A minibinder against a Staphylococcus helix-turn-helix protein

A phenylalanine on one of the target's helices stands out at this site, with side chains from two helices of the starting binder gathered around its ring. The target is a helix-turn-helix domain-containing protein from Staphylococcus, possibly a single domain of it, and the binder is an 89-residue minibinder. All structures and binding effects described here are predicted by computation, and none is measured.

Target sequence: MQDMQITMRAARVNAGLTQEKASKMLGINADTLSRYEKDNSRIPRNIIAEIPKVYFIDSDNIFFGKETEFFRNLSKENTEENIET

Starting binder sequence: SEKLKPILMDLLAWVKDLEEEAKRKSREELAEEIDEFIEELARAITIYMIKRGEASKLTEADVEAVKEELRKMSLEELRRLVESIIERV

Structure prediction before any mutation:
Amino acid sequence: MQDMQITMRAARVNAGLTQEKASKMLGINADTLSRYEKDNSRIPRNIIAEIPKVYFIDSDNIFFGKETEFFRNLSKENTEENIET
Amino acid sequence: SEKLKPILMDLLAWVKDLEEEAKRKSREELAEEIDEFIEELARAITIYMIKRGEASKLTEADVEAVKEELRKMSLEELRRLVESIIERV
């Protein structure tokens, strides 16, 4: 576990869950879960509270924001010279 | 660096989701999302090449060249490619 944060999508797949299975466990529609995985800034707090239990991950290790923003952080690092960890 | 592996994990999860959707949707229906996926995968591959000393910086020309190659691949081939890169990082 070297990573500080991963996306909700990655956390779900790492837990061995399809969107269909995870959405049933969370009590939401699969389409709703799909939207939250692209942008989890609007996810209800009661659903967020269930994520650690269902995905087996601490919420501190989940990136909150747009999935596209997650990708942009890597691009910024490599455009402005790499900075060692 | 430390961010490349988490991004590849997300891309692996994303292509697995695309493979699942392809069971119910046509390629035309998925084309926009597949193109978005290919854009992000191409950037990750270019950064991987930089870390291996095979490129010096992230340029749009390098990313576009990788995107052209990725567009020729099936979703299954793309998944296997992502898996292979993850094994090497």

That phenylalanine, target Phe71, touches Ile7, Asp10, Leu11 and Trp14 of the binder's first helix and Glu40 of its second. Target Phe70 and Leu74 extend the nonpolar surface, while target Arg9 and Arg12 form salt bridges with binder Asp17. Each mutant is built on, and compared with, the best design so far, called the reference.

1. Binder Asp10, in the first helix, is mutated to Gln, and predicted binding is far weaker. The aspartate hydrogen-bonds to target Thr7 and lies against Phe71 and the like-charged Glu67. The mutant cannot be placed reliably on the target, so no contacts explain the loss, but removing the charge is evidently not enough.

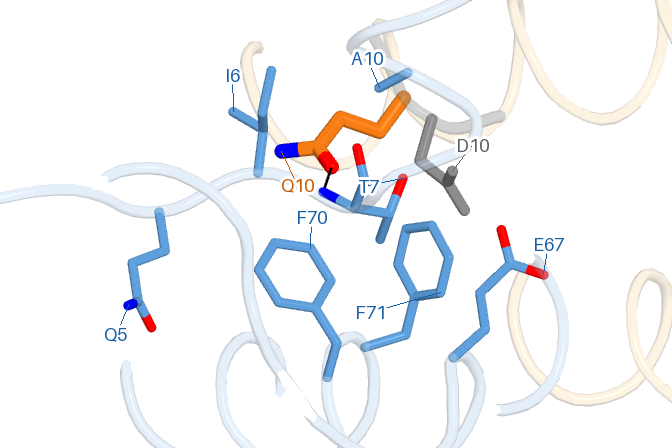
Binder Asp10 to Gln, with the old side chain in gray, the new one in orange, and target residues including Thr7, Glu67 and Phe71 in blue. Only one of the repeated predictions is pictured each time, with dashes for its possible hydrogen bonds; a bond that most other predictions lack is treated as absent in the text.

2. Mutating binder Asp10 to Tyr leaves predicted affinity about the same. The ring gives up the hydrogen bond but touches target Thr7, Ala10, Phe70, Phe71 and Leu74. The binder shifts, and its Pro6 and Ile7 lose target Phe70 and Phe71, respectively. Accommodating so large a ring may cost as much as it gains.

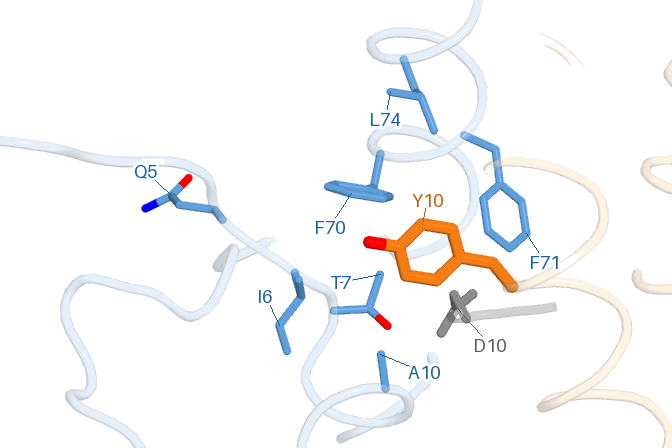
Binder Asp10 to Tyr, with target Thr7, Phe70, Phe71 and Leu74.

3. With binder Asp10 changed to Ala, the modelled interaction gets stronger. The methyl group rests against target Thr7, Phe70 and Phe71, and the carboxylate beside target Glu67 is gone. A nonpolar group appears to be worth more here than the lost hydrogen bond. This mutant becomes the reference.

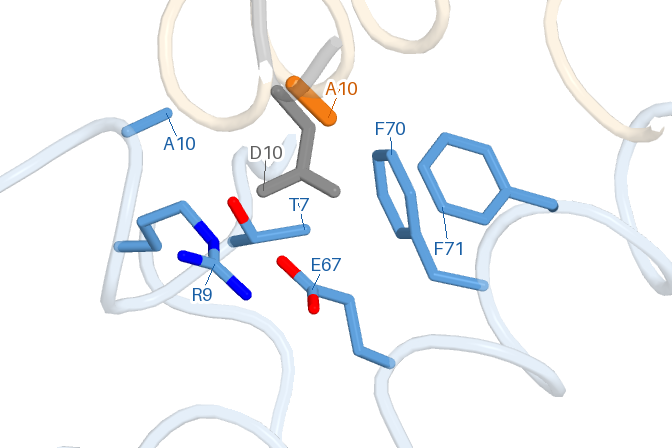
Binder Asp10 to Ala, with target Thr7, Glu67, Phe70 and Phe71.

4. Glu33 to Gln, in the binder's second helix, is computed to be unfavorable. The glutamate only grazes target Arg9 and Lys38, and the amide makes no lasting contact. Binder Arg43 also comes near the like-charged target Arg72. Since opposite charges attract without tight packing, the acid probably contributes more than its light contact suggests.

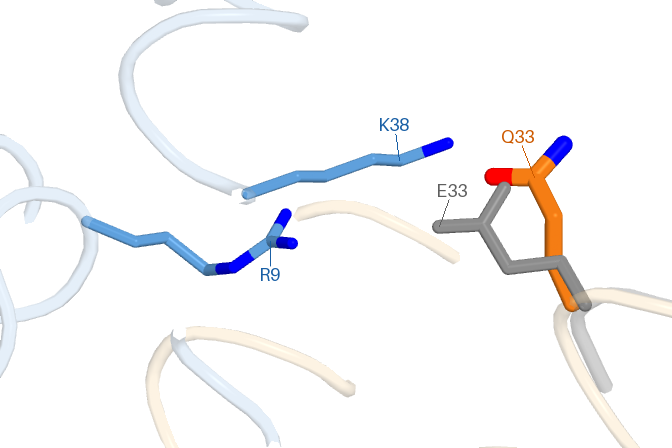
Binder Glu33 to Gln, with target Arg9 and Lys38.

5. The binder takes Ile7 to Arg, Leu11 to Phe, Lys51 to Met and Leu58 to Phe, and predicted affinity decreases. Arg7 keeps the isoleucine's partners and adds a hydrogen bond to the backbone of target Phe70. Phe11 stays on target Phe71, and the loop residue Phe58 on target Thr79. Met51, in the second helix, loses a hydrogen bond to target Asn78. Salt bridges gained elsewhere do not rescue the set, and the cost cannot be assigned to one mutation.

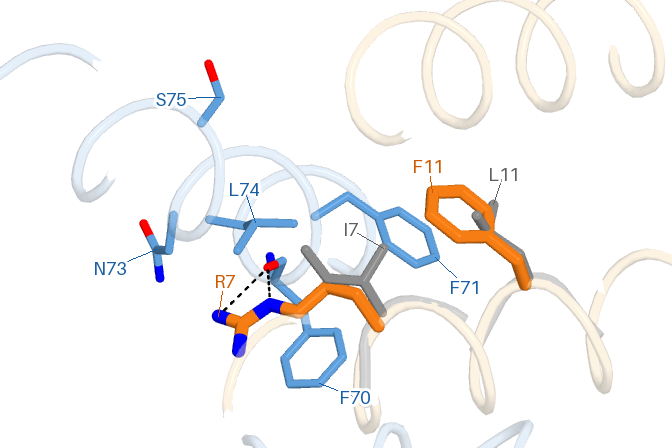
Binder Ile7 to Arg and Leu11 to Phe, with target Phe70, Phe71 and Leu74.

6. A mutant combining Ala13 to Thr, Asp17 to Pro, Ile50 to Val and Lys51 to Met is expected to be a much weaker binder. No dependable complex emerges. In the reference, binder Ala13 sits against target Arg9, Ala10 and Val13, Asp17 pairs with target Arg9 and Arg12, and Lys51 bonds to target Asn78, while Ile50 has no steady partner. Proline removes the acid and tends to break helices, making it a plausible but unproven cause.

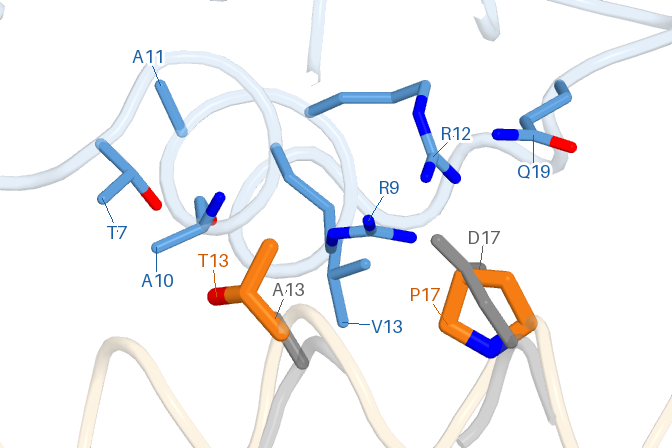
Binder Asp17 to Pro and Ala13 to Thr, laid onto the reference pose, with target Arg9, Arg12 and Val13.

7. Binder Glu2 to Phe, Pro6 to Met, Ile7 to Val and Glu40 to Trp together leave predicted binding essentially unchanged. Positions 2 and 6 trade their packing against target Met4 for glancing contacts, and Val7 retains target Phe70, Phe71 and Leu74. Trp40 spreads from target Phe71 to Thr68 and Arg72. Gains and losses may cancel, and the reference stays.

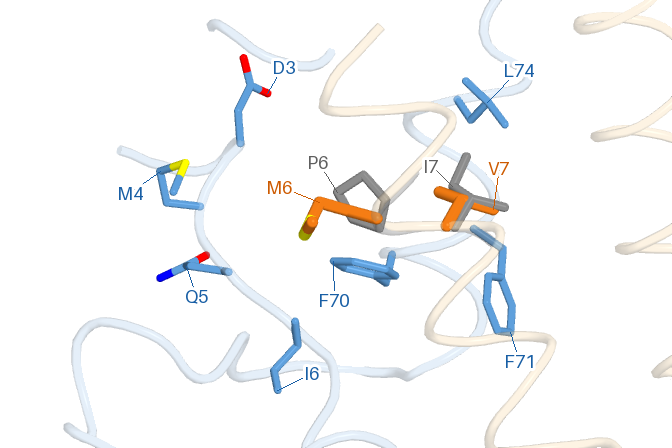
Binder Ile7 to Val and Pro6 to Met, with target Met4, Phe70, Phe71 and Leu74.

8. With binder Ile7 to Gln, Asp17 to Ser, Glu33 to Asp and Glu36 to Asp, predicted affinity increases. Gln7 leaves the phenylalanines, keeps target Leu74 and hydrogen-bonds to target Ser75 and Asn78. Ser17 holds target Arg9 and Arg12 by hydrogen bonds instead of salt bridges, without placing a negative charge near target Glu37. On the second helix, Asp33 forms a salt bridge with target Lys38, and Asp36 gains contact with target Thr68. The binder shifts, so that its Glu21 pairs with target Arg9 and its Ala10 retains only target Phe71. Better matching of polar groups is a reasonable inference, though no mutation is tested alone. All four are carried forward.

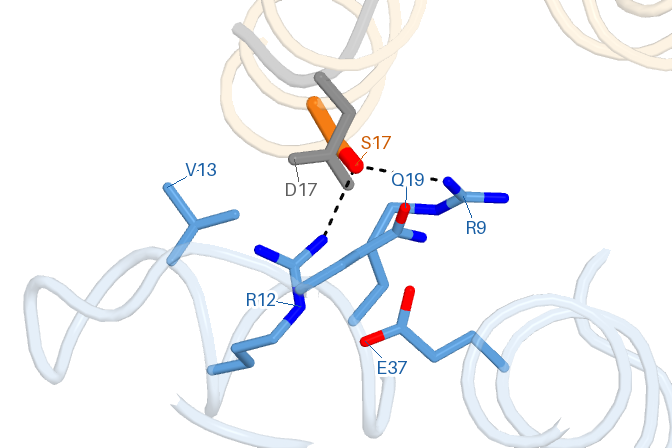
Binder Asp17 to Ser, with target Arg9, Arg12 and Glu37.

9. Ile38 to Leu, in the binder's second helix, is computed to be about neutral. Neither side chain has a steady contact with the target, which fits the result. Binder Asp33 switches its salt bridge from target Lys38 to Arg9 and approaches Glu67. The mutation is not kept.

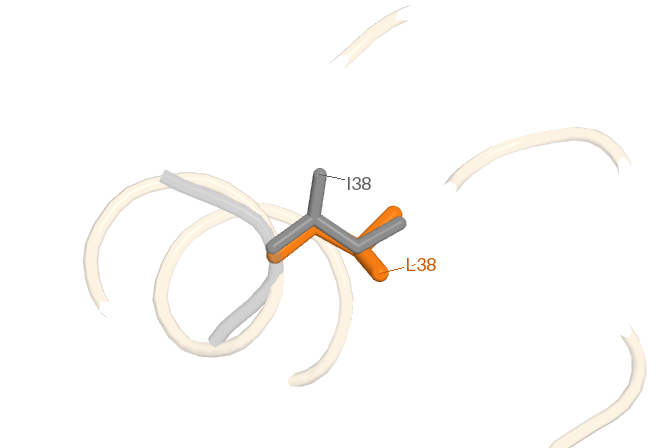
Binder Ile38 to Leu, with no target residue near enough to be drawn.

10. The binder receives Glu21 to Arg, Asp33 to Pro, Lys51 to Ala and Leu58 to Val, and the modelled interaction gets much weaker. Arg21 puts a positive charge beside target Arg9, where the glutamate makes a salt bridge. Pro33 loses target Lys38 and Ala51 loses target Asn82, although Val58 settles against target Thr79 in a shifted pose. The broken charge pairs are likely contributors, as is a proline within a helix.

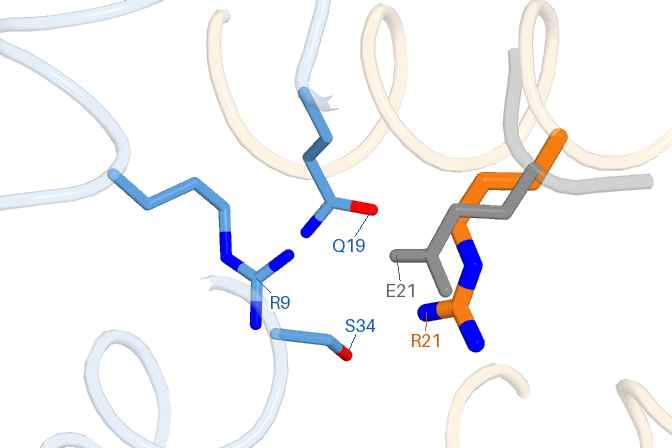
Binder Glu21 to Arg, with target Arg9, Gln19 and Ser34.

11. For binder Ala13 to Arg, Asp33 to Glu, Glu40 to Gly and Leu58 to Phe, predicted binding is far weaker. The mutant has no trustworthy bound arrangement, so only the old contacts offer clues. Ala13 fits against target Ala10 and Val13, where arginine may be too bulky. Glycine removes the side chain with which Glu40 touches target Phe71 and pairs with Arg72.

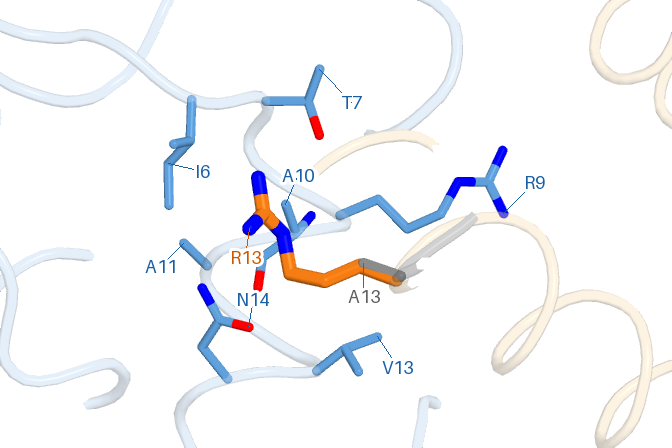
Binder Ala13 to Arg, laid onto the reference pose, with target Arg9, Ala10 and Val13.

12. Combining binder Pro6 to Ile, Glu20 to Gln, Asp33 to Glu and Asp36 to Thr is computed to be strongly unfavorable. Gln20, in the first helix, still touches target Thr18 but loses a salt bridge to Arg12 and a hydrogen bond to the Gln19 backbone. Thr36 only brushes target Thr68. Ile6 keeps target Met4, and Glu33 pairs with both target Arg9 and Lys38. The acids lost at 20 and 36 may outweigh that added pairing.

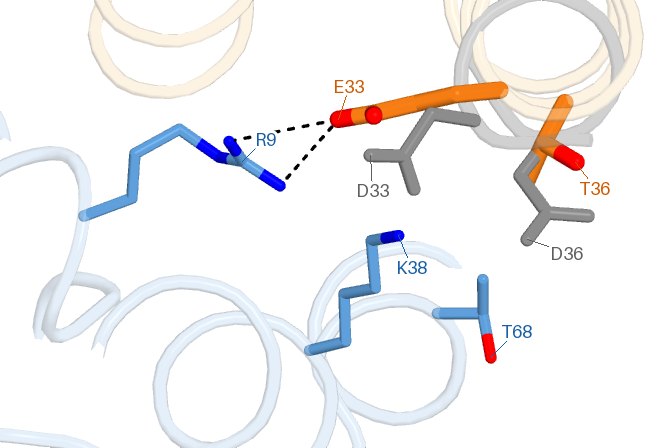
Binder Asp33 to Glu and Asp36 to Thr, with target Arg9, Lys38 and Thr68.

13. Changing Leu58 to His in a binder loop leaves the modelled interaction much as it is. Histidine lies more fully against target Thr79, and binder Lys3 picks up target Leu74. These peripheral contacts seem to count for little, and Leu58 remains.

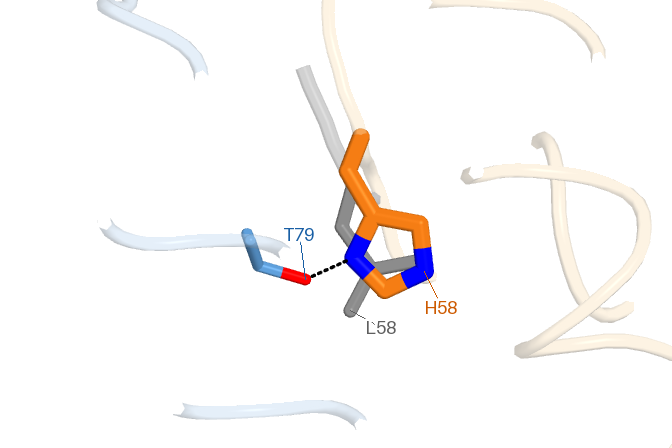
Binder Leu58 to His, with target Thr79.

14. The mutant with binder Ala10 changed to Leu is expected to be a stronger binder. In the current pose alanine reaches only target Phe71, whereas leucine also reaches Ile6 and Phe70. It probably fills nonpolar space that the methyl group leaves open, without burying a polar group. This mutant becomes the reference.

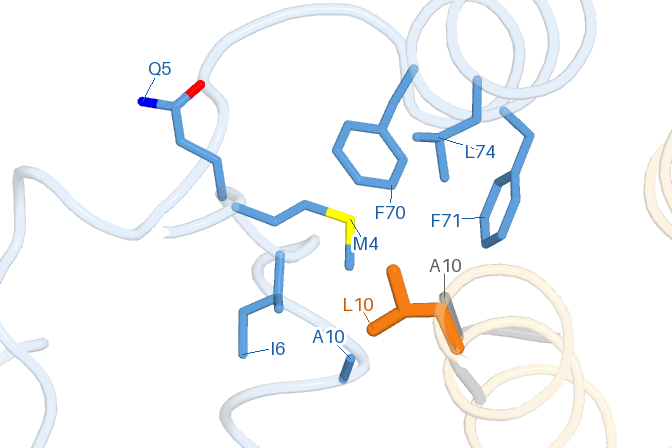
Binder Ala10 to Leu, with target Ile6, Phe70 and Phe71.

15. With Lys3 to Asn, at the start of the binder's first helix, predicted affinity holds about level. A salt bridge to target Glu77 gives way to a backbone hydrogen bond with target Asn78, and binder Glu21 loses its pairing with target Arg9. Neither salt bridge appears indispensable here, and the reference is unchanged.

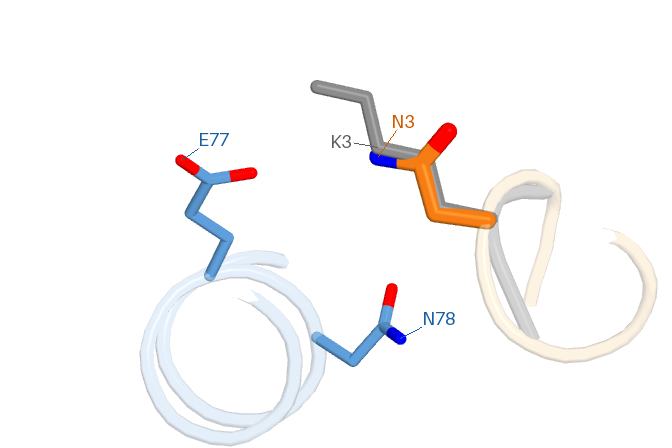
Binder Lys3 to Asn, with target Glu77 and Asn78.

16. Binder Gln7 to Ala, Leu10 to Asn, Arg24 to Tyr and Lys57 to Ser come together, and predicted binding is weaker. Ala7 keeps target Leu74 but loses the hydrogen bonds to Ser75 and Asn78. Asn10 retains the leucine's partners and bonds to target Thr7, yet sets an amide against nonpolar side chains. Tyr24, in the first helix, gives up a hydrogen bond to target Gln19 and a salt bridge to Asp31. Loop position 57 has no steady contact either way, so the other three are likelier causes.

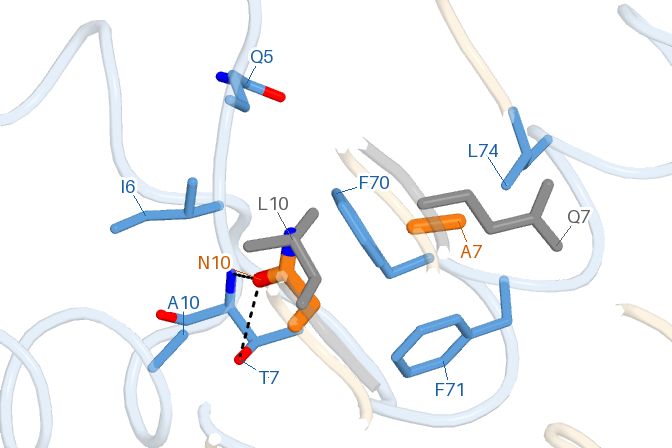
Binder Leu10 to Asn and Gln7 to Ala, with target Ile6, Thr7, Phe70, Phe71 and Leu74.

17. With binder Ala13 to Val, Trp14 to Tyr, Glu20 to Thr and Glu40 to Leu, predicted affinity decreases sharply. Val13 still touches target Ala10 and Val13, and Tyr14 still touches target Arg9, Glu67 and Phe71. Thr20 loses target Thr18, Leu40 cannot form the salt bridge with target Arg72, and binder Arg24 parts from target Asp31. The lost charge pairs may be responsible, though unchanged partners at 13 and 14 do not guarantee an equally good fit.

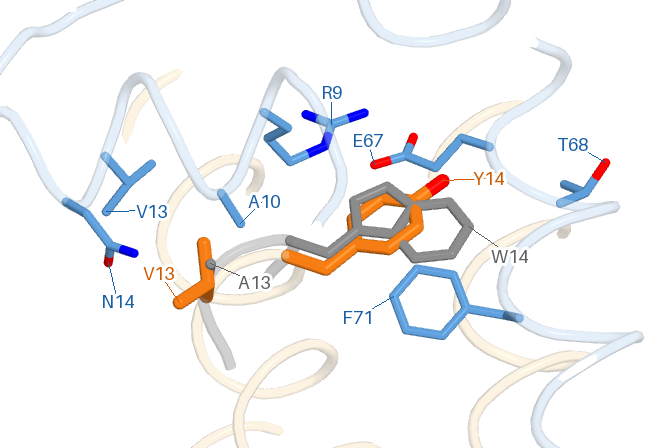
Binder Trp14 to Tyr and Ala13 to Val, with target Arg9, Val13, Glu67 and Phe71.

18. A mutant carrying Gln7 to Glu, Ser17 to Ala, Glu20 to Lys and Ile47 to Leu is expected to be a far weaker binder. Its position on the target is uncertain, leaving the cause open. Ala17 lacks the hydroxyl that bonds to target Arg9 and Arg12, and Lys20 reverses a charge near that basic patch. The other mutations alter binder Gln7 and Ile47, which both meet target Ser75 and Asn78.

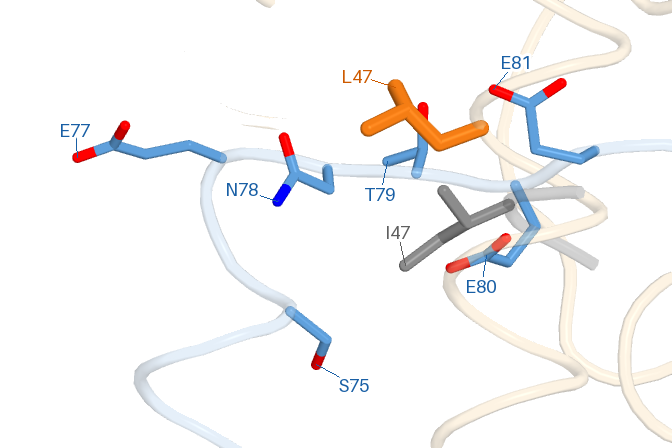
Binder Ile47 to Leu, with target Ser75 and Asn78.

19. When binder Leu10 is mutated to Ser, the modelled interaction gets much weaker. Serine keeps target Phe71 but loses Ile6 and Phe70. Farther away, binder Glu21 loses its hydrogen bond to target Gln19, and binder Lys25 its salt bridge to target Asp31. This single mutation supports the inference that a small polar side chain suits the aromatic patch poorly.

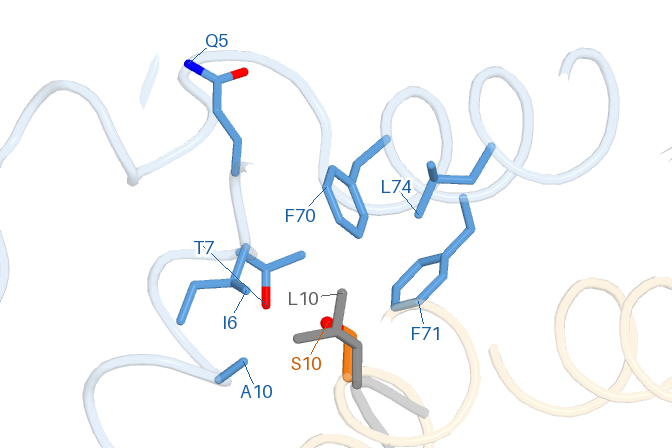
Binder Leu10 to Ser, with target Ile6, Phe70 and Phe71.

The best design overall is mutant 14, which differs from the start by Ile7 to Gln, Asp10 to Leu, Asp17 to Ser, Glu33 to Asp and Glu36 to Asp. Its predicted binding is far stronger than that of the starting design, and its interface is modelled with confidence.

Final binder sequence: SEKLKPQLMLLLAWVKSLEEEAKRKSREELAEDIDDFIEELARAITIYMIKRGEASKLTEADVEAVKEELRKMSLEELRRLVESIIERV

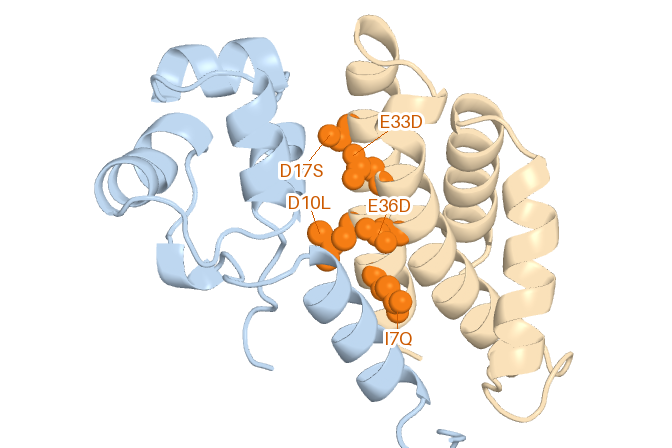
The whole final complex, with the target in pale blue, the binder in pale orange and the side chains that differ from the start as orange spheres.

The predictions favor a binder that covers target Phe71 and its neighbors with nonpolar side chains. The evidence is clearest at binder position 10, where alanine improves on aspartate and leucine on alanine, while tyrosine brings no gain over aspartate. Binder Leu11 and Trp14 complete the cover, and a small Ala13 fits against target Ala10 and Val13.

Around this core, the predictions favor complementary polar groups, although most are tested only in combination. Binder Gln7 hydrogen-bonds to target Ser75 and Asn78, with binder Ile47 packed alongside, and a neutral Ser17 serves target Arg9 and Arg12. Acids at binder positions 21 and 33 meet target Arg9 and Lys38, those at 39 and 40 meet target Arg72, and those at 20 and 36 rest on target Thr18 and Thr68. Binder Arg24 and Lys25 supply positive charge for target Asp31.

The predictions disfavor glutamine or serine at binder position 10 and loss of the acid at 33. With less certainty about the individual cause, they also disfavor combinations that enlarge Ala13, replace Glu20, reverse the charge at 21 or put proline at helical positions 17 or 33.